The target is the FAD assembly factor SdhE from Phyllobacteriaceae. The site is a largely hydrophobic surface formed by several helices and the C-terminal tail, flanked by acidic side chains. The binder is a 91-residue minibinder that meets it mainly through helix 3 and the preceding loop. All complexes and binding outcomes here are computed, not measured.

Target sequence: MQDNRATPMDDTNRRKQLIYRANHRGIKEMDIILGGFAERHVMGLDAESLDRFEAIMAEADRDLLSWFTGELPLPGHIDGPLFEAILADTLAARG

Starting binder: PPLSPEERERRARRRLERVKRAMLEYIDRSVAEAARGVADEAERRRRLAEAERVAAAFRRELEEIDNPDVAPLLFKLGPGMLRRRLAAARQ

A model of the two together, with the target as the first chain:
Amino acid sequence: MQDNRATPMDDTNRRKQLIYRANHRGIKEMDIILGGFAERHVMGLDAESLDRFEAIMAEADRDLLSWFTGELPLPGHIDGPLFEAILADTLAARG
Amino acid sequence: PPLSPEERERRARRRLERVKRAMLEYIDRSVAEAARGVADEAERRRRLAEAERVAAAFRRELEEIDNPDVAPLLFKLGPGMLRRRLAAARQ
């Protein structure tokens, strides 16, 4: 494909793939935190927030856990407001 | 014998309430520490006001939590969430 512009269907497929990946990381905490957030919100994120979410998704689970717990500080390339929103959403989610 | 579904739900709810209480106590301690050692009264007031705004927002979030299955995550994640929010408010 030589055209790099995303079509509406390509964008929808990207979002669906992110939801699938978020739910299949293999660690229970990650499925609850990232998978849950993705299922509730990824289809509605604007493009900038979607890119920022994908950047969080690209990190290793061990690193994400250390940041989630506060064992290590959040690195500067991860959007702090989105990171905190993901955790707040996880805790507020209805069972 | 395994616990009934009703007994399991009751235990999960008690666990959630215990974790919420512990987090409220942690919030209280964190606010009390926010201006420790600050001699300048204007700076002390700013730090306390910042901490109290963050604390009030976090208490409202805790009140909204109704799913007992998140209690282990609240226990693990809550202190770090509070600390990061307090740090962000200071900038």

Mutations are always in the binder. Each variant is compared with its parent, the best design up to that point, beginning with the starting binder.

## Variant 1

In p.Asn67Asp/p.Arg83Leu, the original loop asparagine rests against target Arg94 and Gly95, while the arginine grazes target Thr69 and Gly70. The short version: likely much worse binding. Asp67 keeps only the Arg94 contact and Leu83 makes no lasting one, small losses that hardly explain the drop.

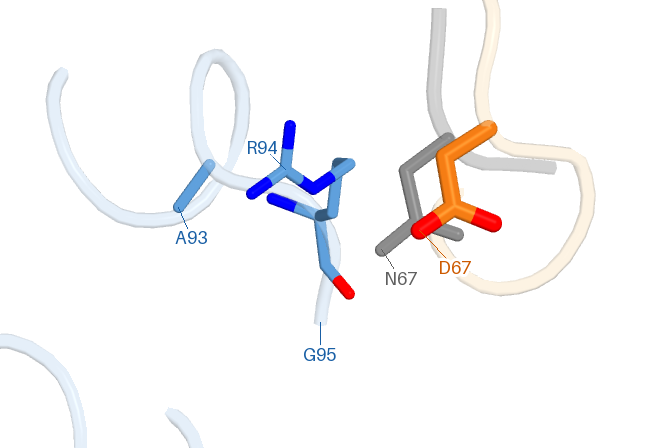
p.Asn67Asp beside target Arg94 and Gly95, with the old side chain gray, the new one orange and target residues blue. These views use one predicted model apiece and draw its polar contacts as dashes; only those that persist from model to model count as bonds in the text.

## Variant 2

p.Val70Ala/p.Leu77Ser/p.Arg84Gln changes a valine on target Leu91, a leucine on target Phe68 and Thr69, and an arginine that forms a salt bridge with target Glu84 and hydrogen bonds to the Trp67 and Phe68 backbone. With these mutations, predicted affinity falls steeply. No reliable complex emerges, plausibly because hydrophobic bulk and a charged anchor disappear together.

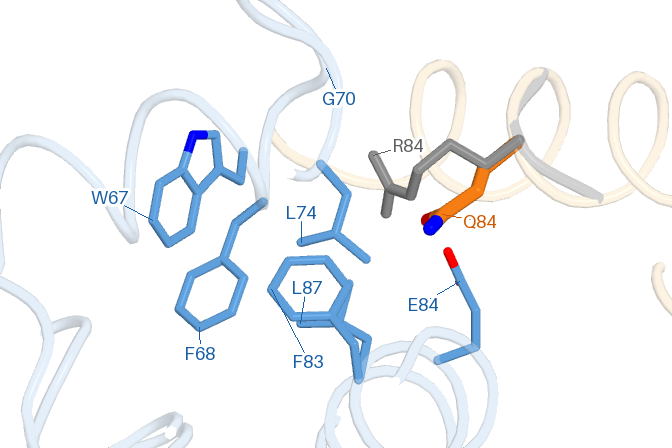
p.Arg84Gln, overlaid on the parent's pose, near target Trp67, Phe68 and Glu84.

## Variant 3

p.Val70His/p.Leu73Trp replaces the valine on target Leu91 and a leucine touching target Glu29, Ile32 and Ile33. In our computational screen, the pair is predicted to weaken binding greatly. The binder's placement becomes uncertain; rigid rings may fit poorly where these aliphatic side chains sat.

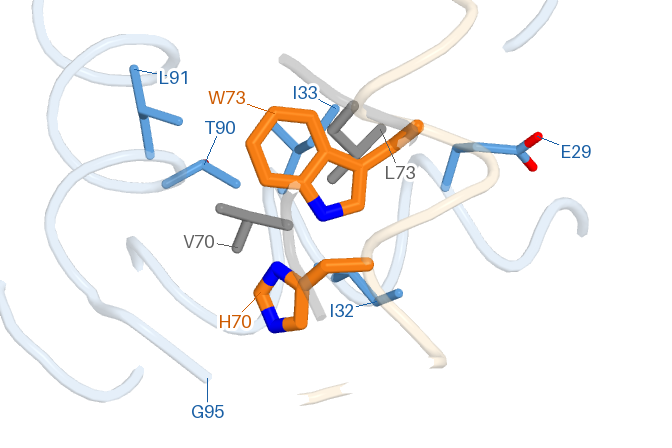
p.Val70His/p.Leu73Trp with target Glu29, Ile32, Ile33 and Leu91.

## Variant 4

p.Asn67Glu/p.Leu77Val/p.Arg83Tyr alters residues facing, respectively, the target's tail, its Phe68 and Thr69, and, marginally, its Thr69 and Gly70. The variant's modelled affinity is seemingly lower than the parent's. Val77 trades target Thr69 for Leu87, Glu67 touches only Arg94, and Tyr83 finds no stable partner. Binder Val70 gains target Arg94, but binder Ile65 loses Leu91 and binder Leu73 loses Glu29 and Ile32, suggesting a less snug fit.

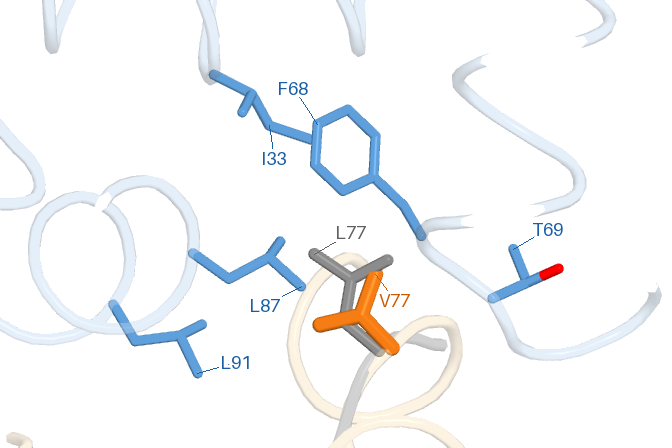
p.Leu77Val near target Phe68, Thr69 and Leu87.

## Variant 5

p.Leu77Phe/p.Gly80Leu enlarges the leucine on target Phe68 and Thr69 and a glycine that brushes target Thr69 and Gly70. The variant shows sharply reduced binding in the prediction. It has no dependable docking position, perhaps because leucine needs more room than position 80 offers.

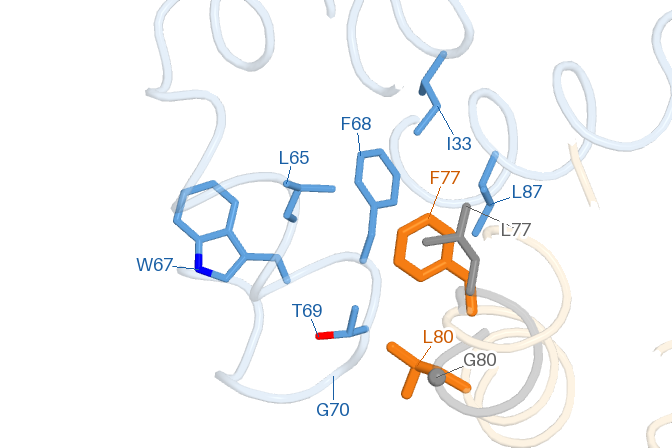
p.Leu77Phe/p.Gly80Leu near target Phe68, Thr69 and Gly70.

## Variant 6

p.Arg44Leu/p.Gly80Arg/p.Met81Leu changes a helix 2 arginine without lasting target contact, the same glycine, and a methionine lying against target Leu87 and Leu91. In short, binding is likely far worse. The complex is not modelled convincingly. Crowding at position 80 is again plausible, though branched leucine may also fit less well than flexible methionine.

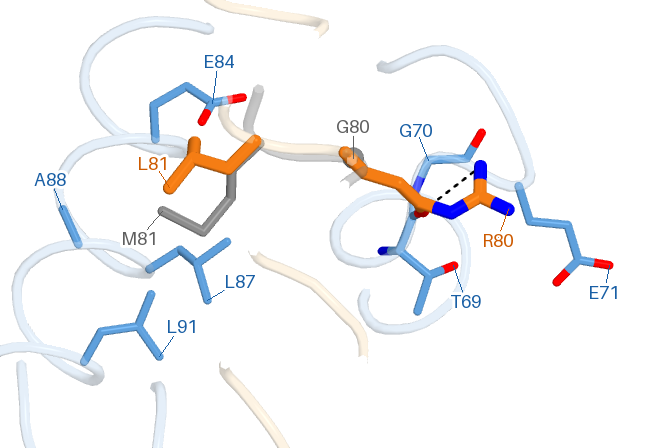
p.Gly80Arg/p.Met81Leu with target Thr69, Gly70, Leu87 and Leu91.

## Variant 7

p.Lys76Ala/p.Met81Glu replaces a lysine salt-bridged to target Glu29 and the methionine on target Leu87 and Leu91. With this pair, computed affinity drops markedly. No trustworthy pose remains, consistent with removing an ion pair while placing a carboxylate against leucines.

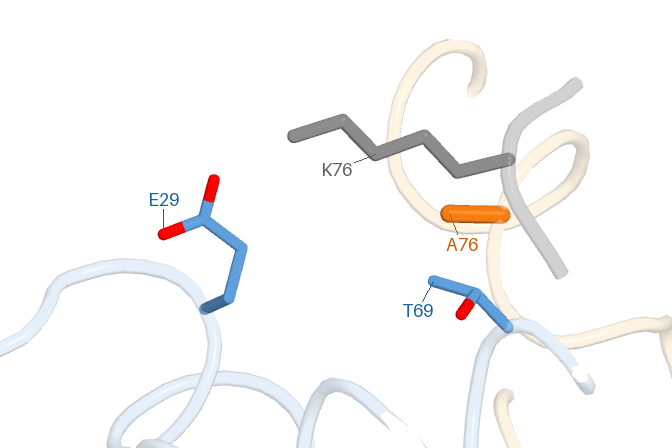
p.Lys76Ala, overlaid on the parent's pose, near target Glu29 and Thr69.

## Variant 8

p.Leu77Phe/p.Met81Ala/p.Arg84His alters the leucine on target Phe68 and Thr69, the methionine on target Leu87 and Leu91, and the arginine paired with target Glu84. Our screen predicts weaker binding. Phe77 reaches further, adding target Glu29, Ile33, Leu65 and Leu87. His84 keeps the backbone bond to target Trp67 and touches Phe83, but the salt bridge is gone. Binder Ile65, Val70 and Ala81 all lose target Leu91. These losses probably outweigh the ring's reach and new contacts with the target's tail.

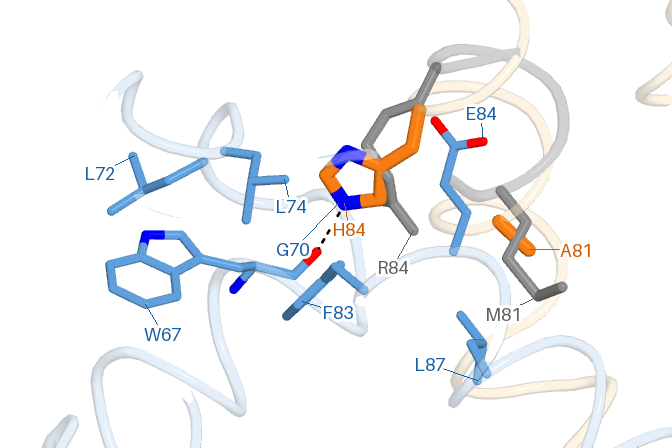
p.Met81Ala/p.Arg84His near target Trp67, Phe83, Glu84 and Leu87.

## Variant 9

p.Glu61Lys/p.Lys76Thr changes a helix 2 glutamate that skims target Ala88 and the lysine paired with target Glu29. Predicted affinity appears far below the parent's. The binding mode is unresolved. Threonine cannot supply the salt bridge, although the charge reversal at position 61 may also matter.

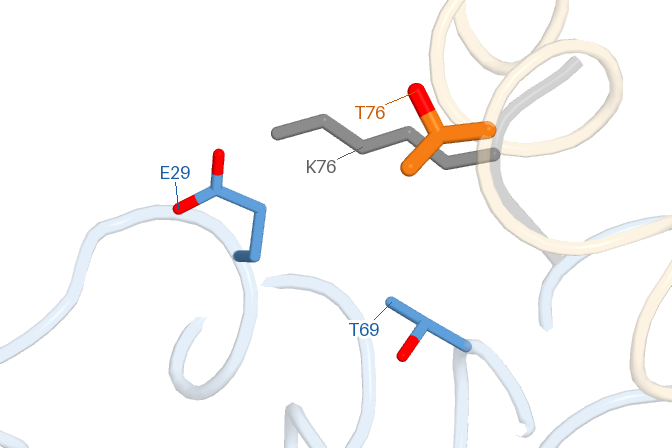
p.Lys76Thr near target Glu29 and Thr69.

## Variant 10

p.Leu77Val/p.Gly80Ala shortens the leucine on target Phe68 and Thr69 and adds a methyl group to the glycine beside target Thr69 and Gly70. The variant shows improved predicted binding and becomes the parent. Val77 keeps both contacts and adds target Leu87, while Ala80 settles against Thr69. Binder Leu73 exchanges target Glu29 and Ile32 for Leu91. Alanine may fill a small gap and steady the helix. Valine also appears in the weaker variant 4, so its effect may depend on its neighbours.

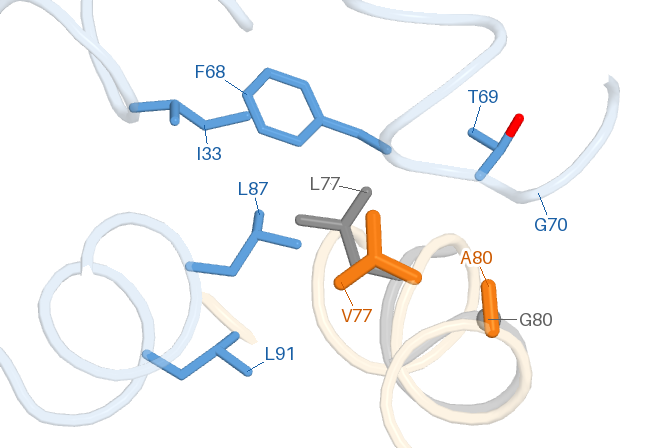
p.Leu77Val/p.Gly80Ala with target Phe68, Thr69 and Leu87.

## Variant 11

In p.Asn67Asp/p.Ala80Pro/p.Arg84Leu, the parent residues touch target Gly95, Thr69, and Trp67 and Glu84, respectively. The short version: much worse binding is likely. The model cannot place the binder reliably. Proline may distort helix 3, and leucine offers neither arginine's charge nor its hydrogen bonding.

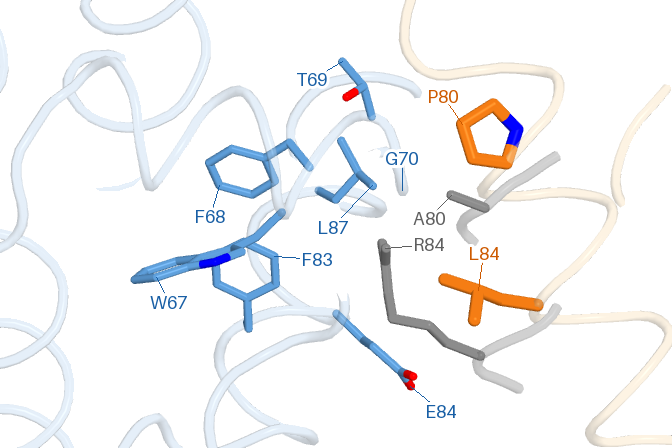
p.Ala80Pro/p.Arg84Leu near target Trp67, Thr69 and Glu84.

## Variant 12

p.Asn67Ser/p.Ala80Arg/p.Arg83Pro replaces the asparagine on target Gly95, the alanine on target Thr69, and the arginine just reaching Thr69 and Gly70. With these mutations, expected affinity falls a long way. No clear pose results, possibly because bulk at position 80 accompanies a helix-breaking proline.

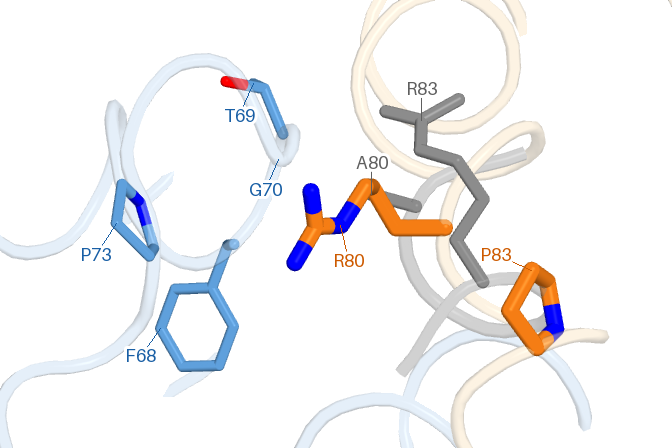
p.Ala80Arg/p.Arg83Pro beside target Phe68, Thr69 and Gly70.

## Variant 13

p.Ala80Glu/p.Arg84Gln/p.Arg85His changes the alanine on target Thr69, the arginine bridging to target Glu84, and an arginine grazing target Ala88. The screen predicts substantially weakened binding. The interface is left undefined. Glutamate probably crowds position 80, and positive charge is withdrawn near an acidic target residue.

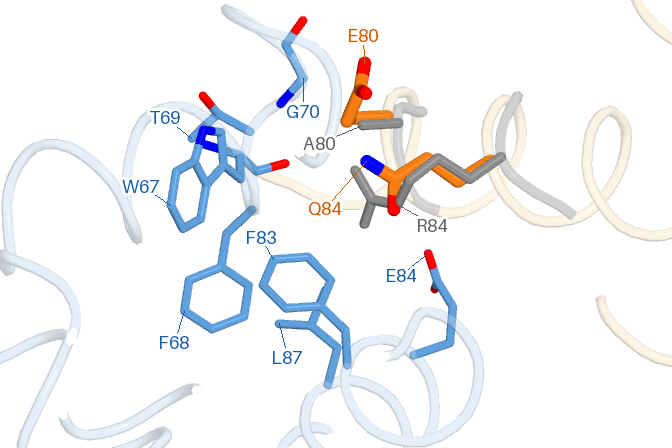
p.Ala80Glu/p.Arg84Gln, overlaid on the parent's pose, near target Trp67, Thr69 and Glu84.

## Variant 14

p.Asp66Glu/p.Ala80Asp lengthens a loop aspartate salt-bridged to target Arg94 and replaces the alanine on target Thr69. Modelled affinity seems much lower than the parent's, and the pose is uncertain. Since the loop mutation preserves charge, a carboxylate in the close quarters of position 80 is the likelier cause.

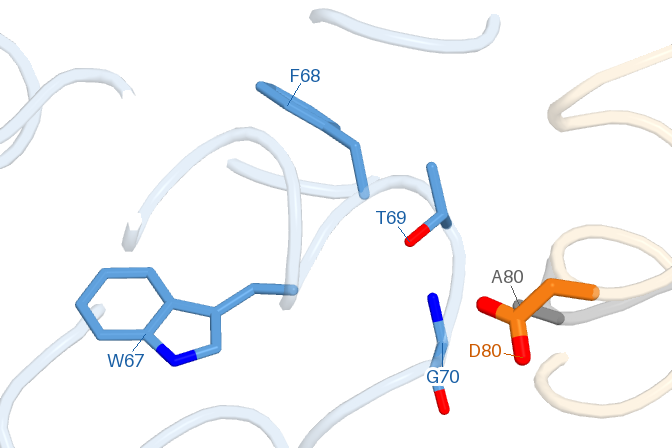
p.Ala80Asp beside target Phe68, Thr69 and Gly70.

## Variant 15

p.Asn67Lys/p.Lys76Asn/p.Arg84Tyr replaces the asparagine on target Gly95 and the residues paired with target Glu29 and Glu84. The variant shows greatly reduced computed binding. No credible complex forms, as might follow from removing both of helix 3's salt bridges to the target.

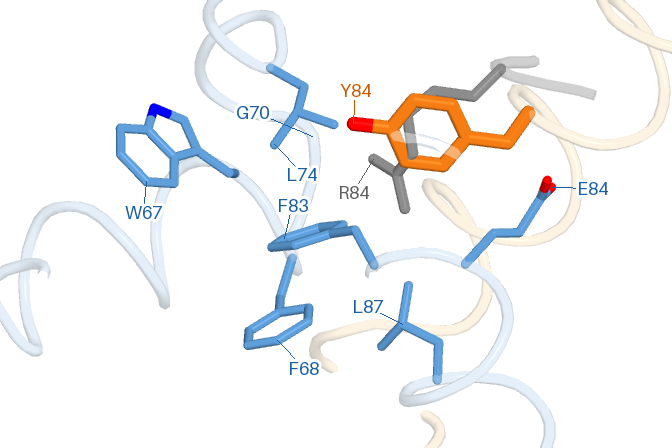
p.Arg84Tyr near target Trp67, Phe83 and Glu84.

## Variant 16

p.Val70Lys/p.Val77Tyr/p.Arg85Leu changes the valine on target Leu91, the valine on target Phe68, Thr69 and Leu87, and the arginine skimming target Ala88. In brief, binding is likely better, and the mutations are kept. Lys70 retains Leu91 and hydrogen bonds to the backbone of target Thr90 and Gly95. Tyr77 retains valine's contacts and hydrogen bonds to target Glu29, while Leu85 leans on target Glu84.

Binder Asn67 gains a backbone bond to target Arg94 as binder Asp66 loses its salt bridge, and binder Leu73 shifts from target Ile33 and Leu91 to Glu29. Lysine and tyrosine each combine a nonpolar body with a polar tip, which plausibly suits a hydrophobic patch with polar edges, but no mutation can be credited alone.

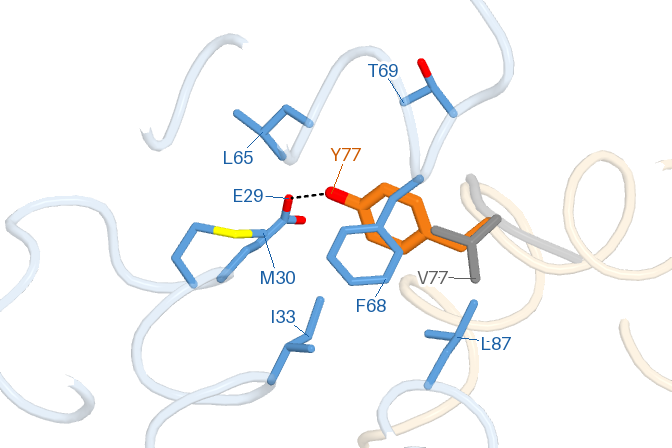
p.Val77Tyr among target Glu29, Phe68, Thr69 and Leu87.

## Final design

Variant 16 is the best overall, carrying p.Val70Lys/p.Leu77Tyr/p.Gly80Ala/p.Arg85Leu relative to the start. It is predicted to bind far better than the starting binder, and its interface is modelled with confidence.

Final sequence: PPLSPEERERRARRRLERVKRAMLEYIDRSVAEAARGVADEAERRRRLAEAERVAAAFRRELEEIDNPDKAPLLFKYGPAMLRRLLAAARQ

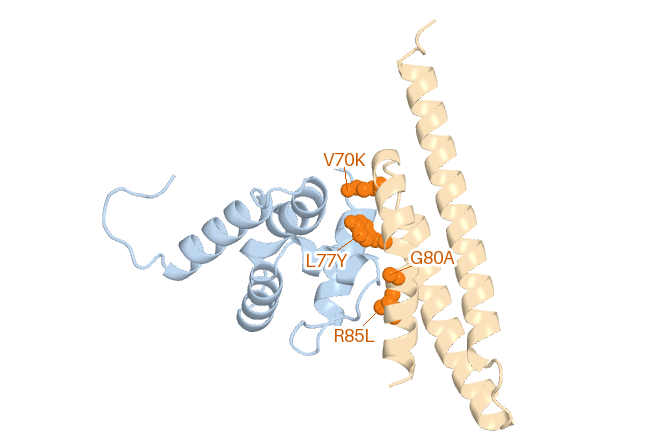
The final complex, with the target pale blue, the binder pale orange and side chains that differ from the start as orange spheres.

## What the target favors

The predictions favor hydrophobic coverage of target Phe68, Leu87 and Leu91, supplied by binder Ile65, Leu74, Tyr77, Met81 and the stem of Lys70. At positions 70 and 77, they favor side chains that also reach a hydrogen-bond partner, namely the target's C-terminal backbone and Glu29. Binder Lys76 and Arg84 provide positive charge opposite target Glu29 and Glu84, with the arginine also holding the Trp67 and Phe68 backbone. Position 80 suits a small residue, with alanine present in both improved designs. Binder Asn67, Leu73 and Leu85 complete the rim.

The predictions disfavor large or charged residues at position 80, proline within helix 3, and replacement of binder Asn67, Lys76, Met81 or Arg84. Because every variant combines mutations, these preferences are inferred from recurring patterns rather than isolated effects.